User: The target is a tetratricopeptide repeat protein from Flavobacteriaceae.

Target sequence: MEPHFDGLEFELSFAYNHLGQYEKAILILKRAIENNPKYFYFYRELGFSYKNLNRIEKAEKTYRKGIKMSNNNFEKSEMAINMAQSYFELRNKEKFDEWAKLTKKYAKKGSRYAQFIDLFEQKWNEK

Starting nanobody, numbered sequentially along the chain: QVQLQESGGGLVQPGGSLRLSCAASGSISRFAQLGWYRQAPGKQRELVAAILSDGTTAYADSVKGRFTISRDNAKNTVYLQMNSLKPEDTAVYYCTAKYSFRKGAYWGQGTQVTVSS

In silico complex, binder last:
């Protein structure tokens, strides 16, 4: 654990993401990961930043790393549903199904994230 | 556990100033981030200013140079000084506080700011 790592980089990147200043968040998070590559929180926020810039392949790569590092199924399901939503919007059925399955693997049946997947699947067939 | 209460909102003419205050029921020194969000009618809630525990600030582009966030740990109070107000600043303003690495925040009830000629 680095002595000057006390959450400030995370909190600043979180603020920039909420301000819609995703490029500023990415700069901080990439530096934070170089210094502390094992903290899944940075990958979760970085994936969110890439997703919101429509850099979907970078978001996917980043979220896979975050999911691999996390021991928390709720956090894994939250990261996975972001990718499922992205591929739903892109109309990529194969990738959507992959990420939807992964979301449900980590989410409890009947939970909010499982319900979101069910809604996306329903809406997929509506045109 | 921590309750936040905003005050200082009201009706003001374009070009005017207001100072919002947010009183906390407990110590604010332990929060990693304090902030102000706003929600205009028909719009999503948006962050306008944040201040971190080390004093670092971040602002939305739409308010940078006009708004200043500050804090007084001794009084457990967060401030938003709003200068050069525009009709576009009309919104309900919410004070927030969050601990490090938490996604959730404590929220106040909001205070209305109306900028109208």
């Amino acid at each position: 654990m680095e002595p000057h790592f006390d959450g400030l980089e995370f909190e600043l990147s979180f603020a920039y993401n909420h301000l819609g200043q995703y490029e500023k968040a990415i700069l901080i998070l990439k530096r934070a990961i170089e210094n502390n590559p094992k903290y899944f929180y940075f990958y979760r926020e970085l994936g969110f930043s890439y997703k919101n810039l429509n850099r979907i392949e970078k978001a996917e790569k980043t979220y896979r790393k975050g999911i691999k590092m996390s021991n928390n199924n709720f956090e894994k399901s939250e990261m996975a549903i972001n990718m499922a939503q992205s591929y739903f919007e892109l109309r990529n059925k194969e990738k959507f199904d992959e990420w939807a399955k992964l979301t449900k693997k980590y989410a409890k049946k009947g939970s909010r994230y499982a319900q979101f997947i069910d809604l996306f699947e329903q809406k997929w067939n509506e045109k | 556990q921590v309750q936040l209460q905003e005050s200082g909102g009201g009706l003001v003419q374009p070009g005017g100033s207001l100072r919002l205050s947010c009183a906390a029921s407990g110590s604010i020194s332990r929060f990693a981030q304090l902030g102000w969000y706003r929600q205009a009618p028909g719009k999503q809630r948006e962050l306008v200013a944040a201040i971190l525990s080390d004093g670092t600030t971040a602002y939305a582009d739409s308010v940078k140079g006009r708004f200043t966030i500050s804090r007084d740990n001794a009084k457990n109070t967060v401030y938003l000084q709003m200068n050069s107000l525009k009709p576009e600043d009309t919104a309900v303003y919410y004070c927030t506080a969050k601990y490090s690495f938490r996604k959730g925040a404590y929220w106040g009830q909001g205070t209305q700011v109306t900028v109208s000629s």

Expert: Every structure here is computed, and each reported effect rests on how a model rates the interface rather than on measurement.

User: What do Leu52→Arg in the nanobody's CDR2 and Ser100→Asp and Phe101→Leu in CDR3 do?

Expert: This design is predicted to bind much worse, and cannot be placed reliably. Originally, Leu52 lies against target Leu8, Glu11 and Leu12, and Phe101 against target Phe5, Gly7, Phe10 and Tyr41. Arginine may suit the leucines poorly, and Asp100 might repel target Glu11, but neither cause is isolated.

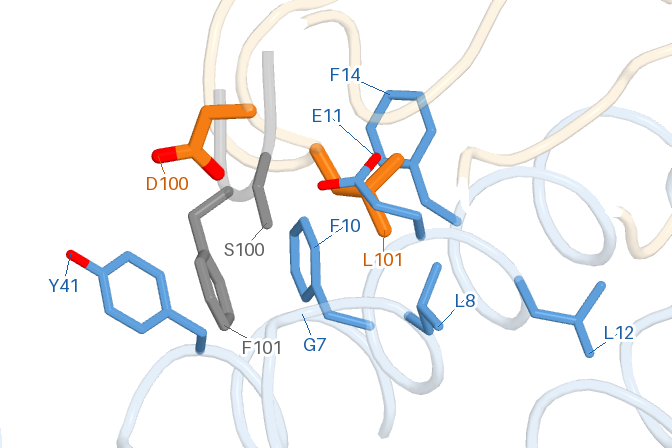
Phe101→Leu and Ser100→Asp overlaid on the earlier pose near target Phe10, Glu11 and Tyr41, with old side chains gray, new ones orange and target residues blue. Here and below, any dashes link polar atoms that lie close in one sampled model; the description keeps to bonds found in a majority of the models.

User: What about Tyr99→Asn and Phe101→Gly on the starting design?

Expert: Predicted binding is worse. Gly101 keeps a backbone hydrogen bond to target Glu11 but loses the ring's contacts, while position 99 only grazes Glu11 either way. Either edit could be responsible.

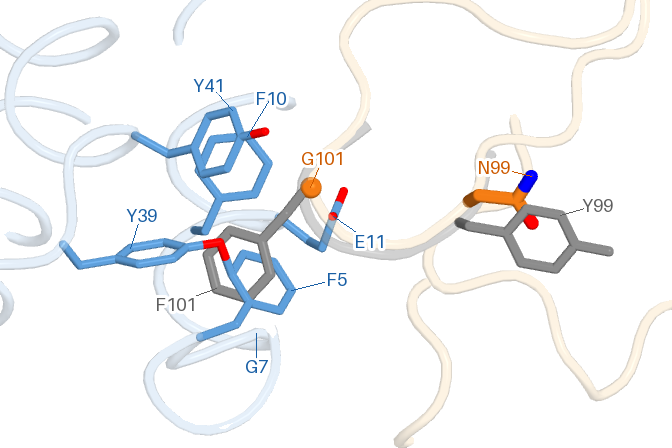
Phe101→Gly and Tyr99→Asn near target Phe5, Phe10, Glu11 and Tyr41.

User: And Gln33→Asn in CDR1, Tyr59→Gln in CDR2 and Phe101→Ala?

Expert: These are predicted to bind about as well as the starting design, which stays. Asn33, like glutamine, hydrogen-bonds to target Glu11, and position 59 still reaches target Gln21 through its backbone. Ala101 retains contact with target Phe10 and Tyr41, and binder Arg102 now meets Tyr41 too, so the ring appears dispensable.

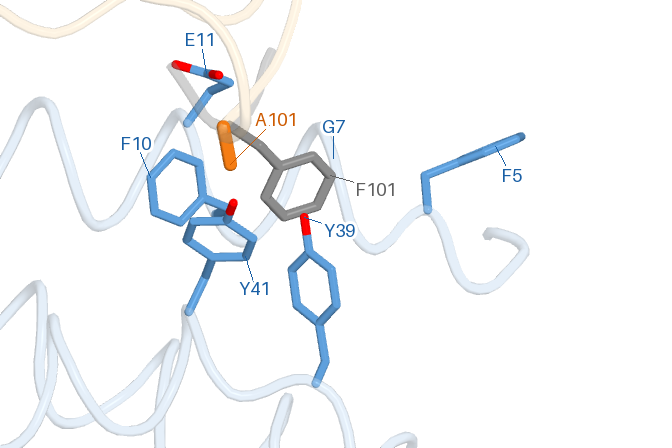
Phe101→Ala beside target Phe5, Phe10 and Tyr41.

User: What happens with Gln33→Leu and Arg102→Ser?

Expert: The pair is predicted to bind better and becomes the best design so far. Leu33 trades a hydrogen bond to the backbone of target Glu11 for packing against Glu11 and Ala15. Arg102 only brushed Glu11, and serine makes no lasting contact. Covering the helix with a nonpolar side chain may help, though the edits are not separated.

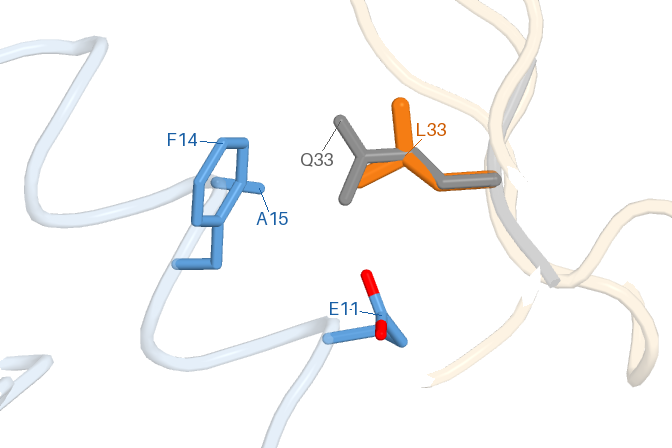
Gln33→Leu beside target Glu11, Phe14 and Ala15.

User: On that design, what do Leu52→Ile and Lys103→Arg do?

Expert: Predicted binding hardly moves, so neither is kept. Ile52 holds on to target Leu8 and Glu11 but not Leu12. Arg103 loses lysine's salt bridge to target Glu78 and remains near the similarly charged target Arg44. Neither lost contact seems essential.

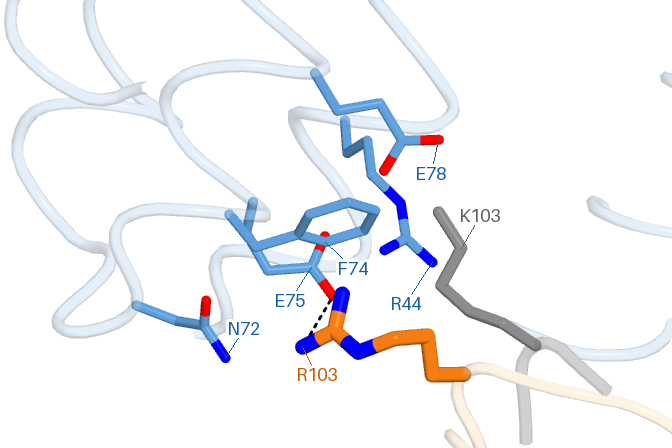
Lys103→Arg near target Arg44, Glu75 and Glu78.

User: How about Tyr59→Ile and Lys98→Arg?

Expert: This design is predicted to bind about the same and is set aside. Arg98, in CDR3, preserves lysine's salt bridge to target Glu11 and its contact with Phe14. The hydrogen bond from position 59 to target Gln21 uses the binder's backbone, which probably explains why isoleucine serves too.

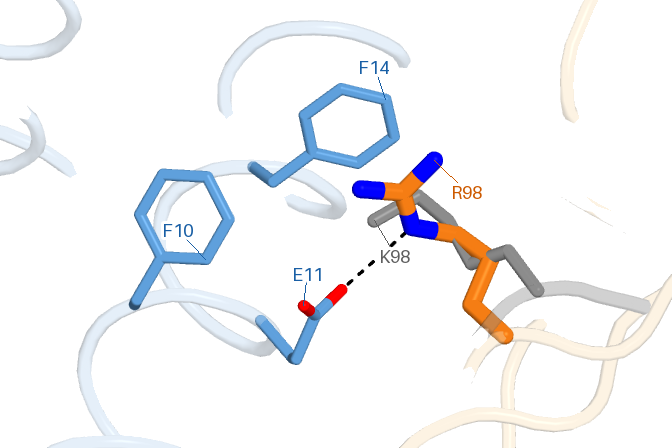
Lys98→Arg beside target Phe10, Glu11 and Phe14.

User: What do Leu33→Asp and Tyr99→Asn give?

Expert: The nanobody is predicted to bind worse, and in a different pose. Asp33 leaves target Glu11 and Ala15 for Phe14, forming a salt bridge with target Arg44 but lying near the negative Glu45. Asn99 skims target Phe48. An acid may be unwelcome beside Glu11, although Asn99 has now appeared in both this setback and an earlier one.

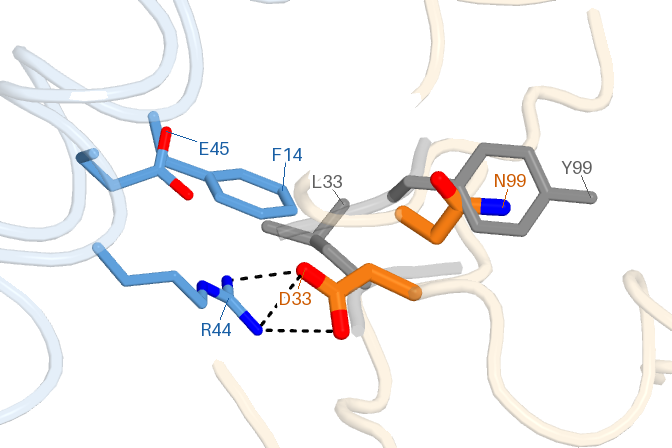
Leu33→Asp and Tyr99→Asn near target Phe14, Arg44 and Glu45, with the old binder overlaid on the new pose.

User: And Thr56→Val in CDR2 with Lys98→Arg?

Expert: Predicted binding is essentially unchanged, and neither edit carries forward. Val56 has less contact with target Leu12 than threonine did. Here Arg98 touches target Phe14 without bridging to Glu11, which instead hydrogen-bonds to binder Ser100. That salt bridge therefore looks replaceable.

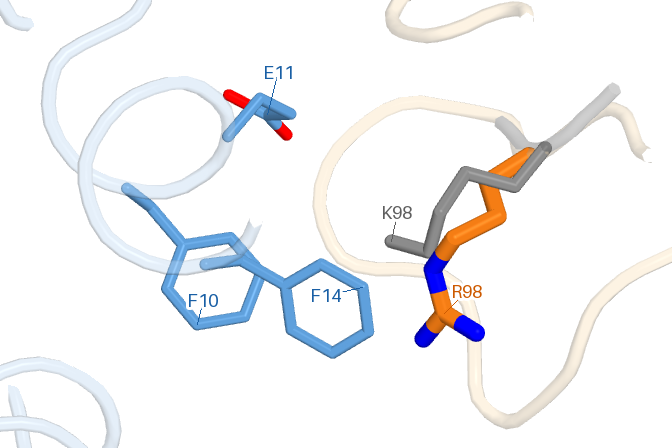
Lys98→Arg near target Phe10, Glu11 and Phe14.

User: What about Ala32→Gly, Leu33→Gln and Ser100→Pro?

Expert: They are predicted to bind on a par with the best design so far, which stands. Gly32 loses most of alanine's contact with target Glu11, Gln33 regains its hydrogen bond to that residue's backbone, and Pro100 stays peripheral. Leucine is thus not the only workable choice at 33, at least alongside these edits.

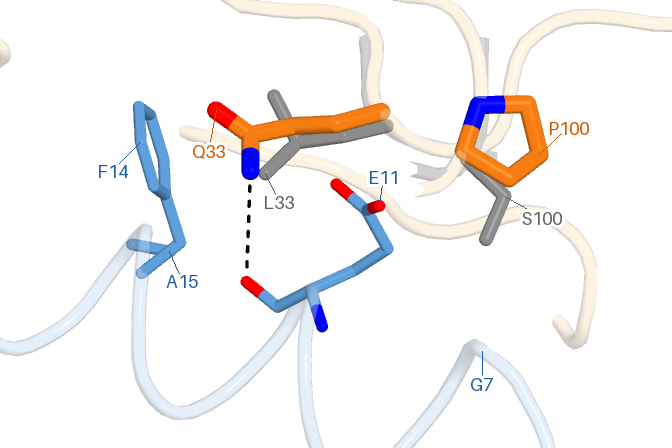
Leu33→Gln and Ser100→Pro near target Gly7, Glu11 and Ala15.

User: What if Ala32→Lys accompanies Ser100→Pro?

Expert: This combination is predicted to bind better, making it the best design so far. Alanine touched only target Glu11, whereas Lys32 extends along Gly7, Leu8 and Glu11. Binder Leu33 also picks up target Phe14. Pro100 hardly meets the target and was in the preceding neutral design, so lysine's reach and positive charge by this acidic stretch are the likelier explanation.

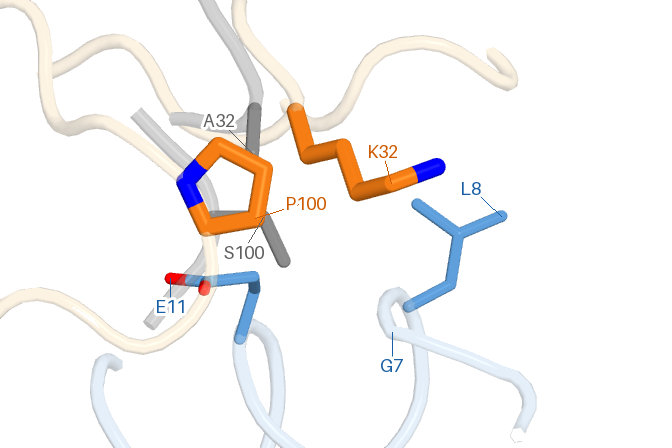
Ala32→Lys and Ser100→Pro beside target Gly7, Leu8 and Glu11.

User: From there, what do Ala58→Val in CDR2 and Lys103→Leu do?

Expert: The prediction is for worse binding. Val58 adds target Leu19 to alanine's contact with Tyr16, while Leu103 gives up the salt bridge to target Glu78. Elsewhere, binder Lys32, Leu33 and Thr56 lose target Leu8, Phe14 and Leu12, respectively. The bulkier valine may nudge the nanobody out of place.

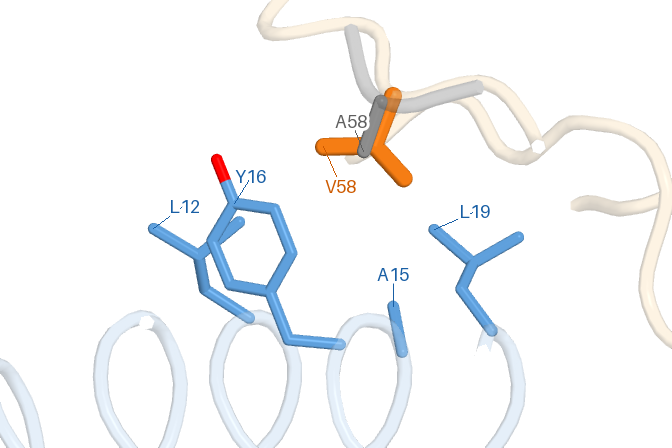
Ala58→Val beside target Tyr16 and Leu19.

User: And Lys103→Leu with Ala105→Ile?

Expert: These are predicted to bind about equally well, so the best design so far stays. Leu103 exchanges the bridge to target Glu78 for contact with Phe14 and Arg44, and Ile105 reaches Phe14 where alanine did not. This points toward Val58 as the previous problem, unless Ile105 compensates here.

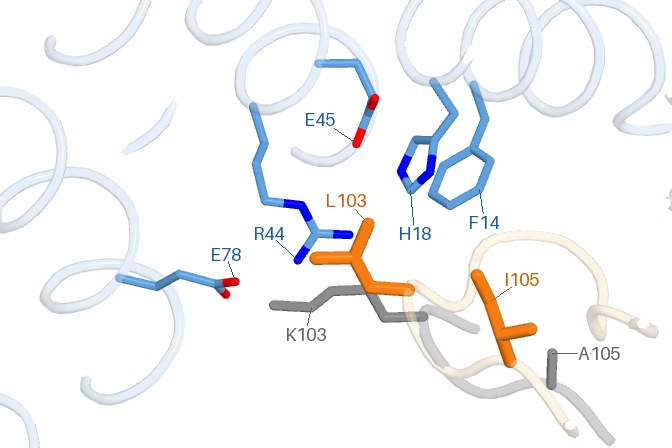
Lys103→Leu and Ala105→Ile near target Phe14, Arg44 and Glu78.

User: What about Leu33→Val, Ala50→Pro and Leu52→Tyr?

Expert: Predicted binding is much worse, with no trustworthy pose. Beforehand, Leu33 covers target Glu11, Phe14 and Ala15, Ala50 grazes Ala15, and Leu52 rests on Leu8 and Leu12. Valine might fit poorly, proline distort the strand, or tyrosine crowd the leucines; these possibilities cannot be told apart.

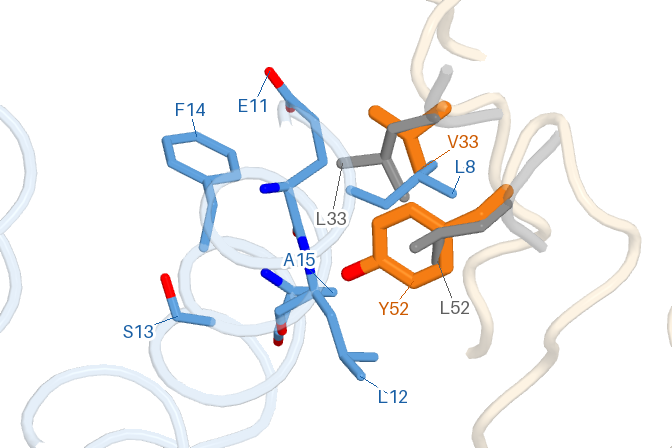
Leu52→Tyr and Leu33→Val overlaid on the earlier pose near target Leu8, Leu12, Phe14 and Ala15.

User: How do Leu33→Gly and Tyr59→Asn fare?

Expert: They are predicted to bind much worse, and no dependable placement emerges. Glycine removes the side chain covering target Glu11, Phe14 and Ala15. Since position 59 tolerated glutamine and isoleucine, the gap at 33 is the stronger suspect.

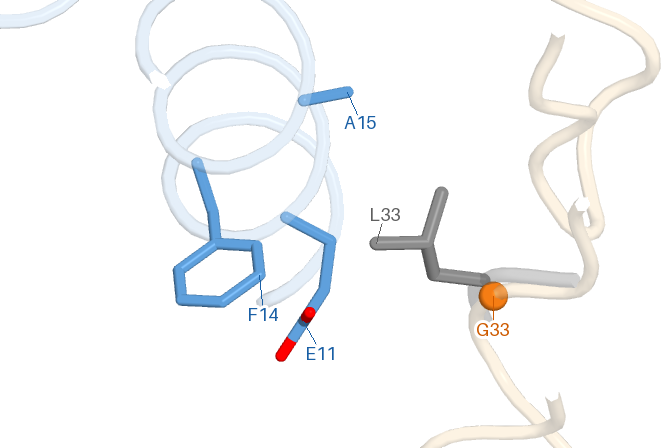
Leu33→Gly overlaid on the earlier pose beside target Glu11, Phe14 and Ala15.

User: What do Tyr99→Arg, Phe101→Gly and Lys103→Gln do?

Expert: This design is predicted to bind better, and all its edits are kept. Arg99 and Gln103 make no persistent contact, Gly101 only skims target Phe10, Tyr41 and Arg44, and the salt bridges to target Glu11 and Glu78 disappear. Meanwhile, binder Lys32 gains hydrogen bonds to the backbone of target Phe5 and Gly7. Removing the ring may give that lysine room, which would fit Gly101 appearing in a worse design when position 32 was alanine, but no edit is isolated.

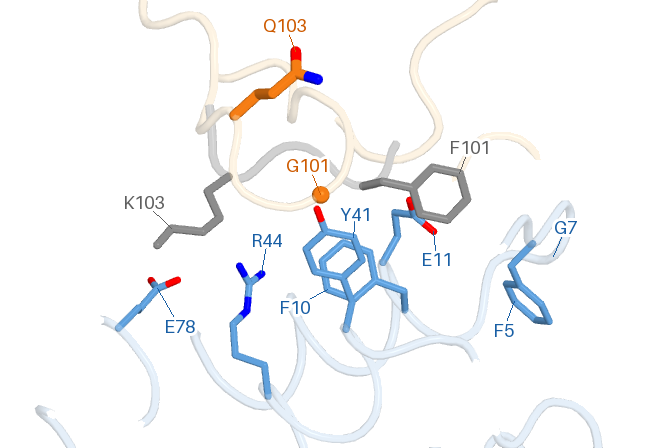
Phe101→Gly and Lys103→Gln near target Phe5, Gly7, Phe10, Tyr41 and Glu78.

User: Which design is best overall?

Expert: That last one, predicted to bind much better than the start, with a confidently modelled interface. It carries Ala32→Lys, Gln33→Leu, Tyr99→Arg, Ser100→Pro, Phe101→Gly, Arg102→Ser and Lys103→Gln.

Final sequence: QVQLQESGGGLVQPGGSLRLSCAASGSISRFKLLGWYRQAPGKQRELVAAILSDGTTAYADSVKGRFTISRDNAKNTVYLQMNSLKPEDTAVYYCTAKRPGSQGAYWGQGTQVTVSS

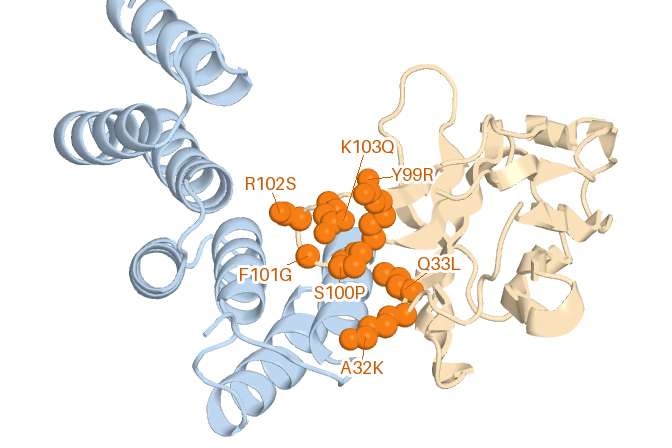
The final complex, with the target pale blue, the binder pale orange and side chains that differ from the start as orange spheres.

User: What does this target want from a binder?

Expert: The predictions favor covering the target's surface from Phe5 to Leu19. On the binder, that means lysine at 32 to reach the target's loop backbone, leucine at 33 over target Glu11, Phe14 and Ala15, though glutamine and asparagine are tolerated, and leucine or isoleucine at 52 against target Leu8. Position 58 seems best kept small. Framework Tyr37 hydrogen-bonds to target His18 and Leu47 lies against target Ala15, His18 and Leu19, but neither was varied.

CDR3 is more forgiving: its ring at 101 and its salt bridges can go, and Ser102 ends up hydrogen-bonding to target Glu75. The predictions discourage glycine, valine or aspartate at 33, arginine or tyrosine at 52, valine at 58 and asparagine at 99, although each was seen only alongside other edits.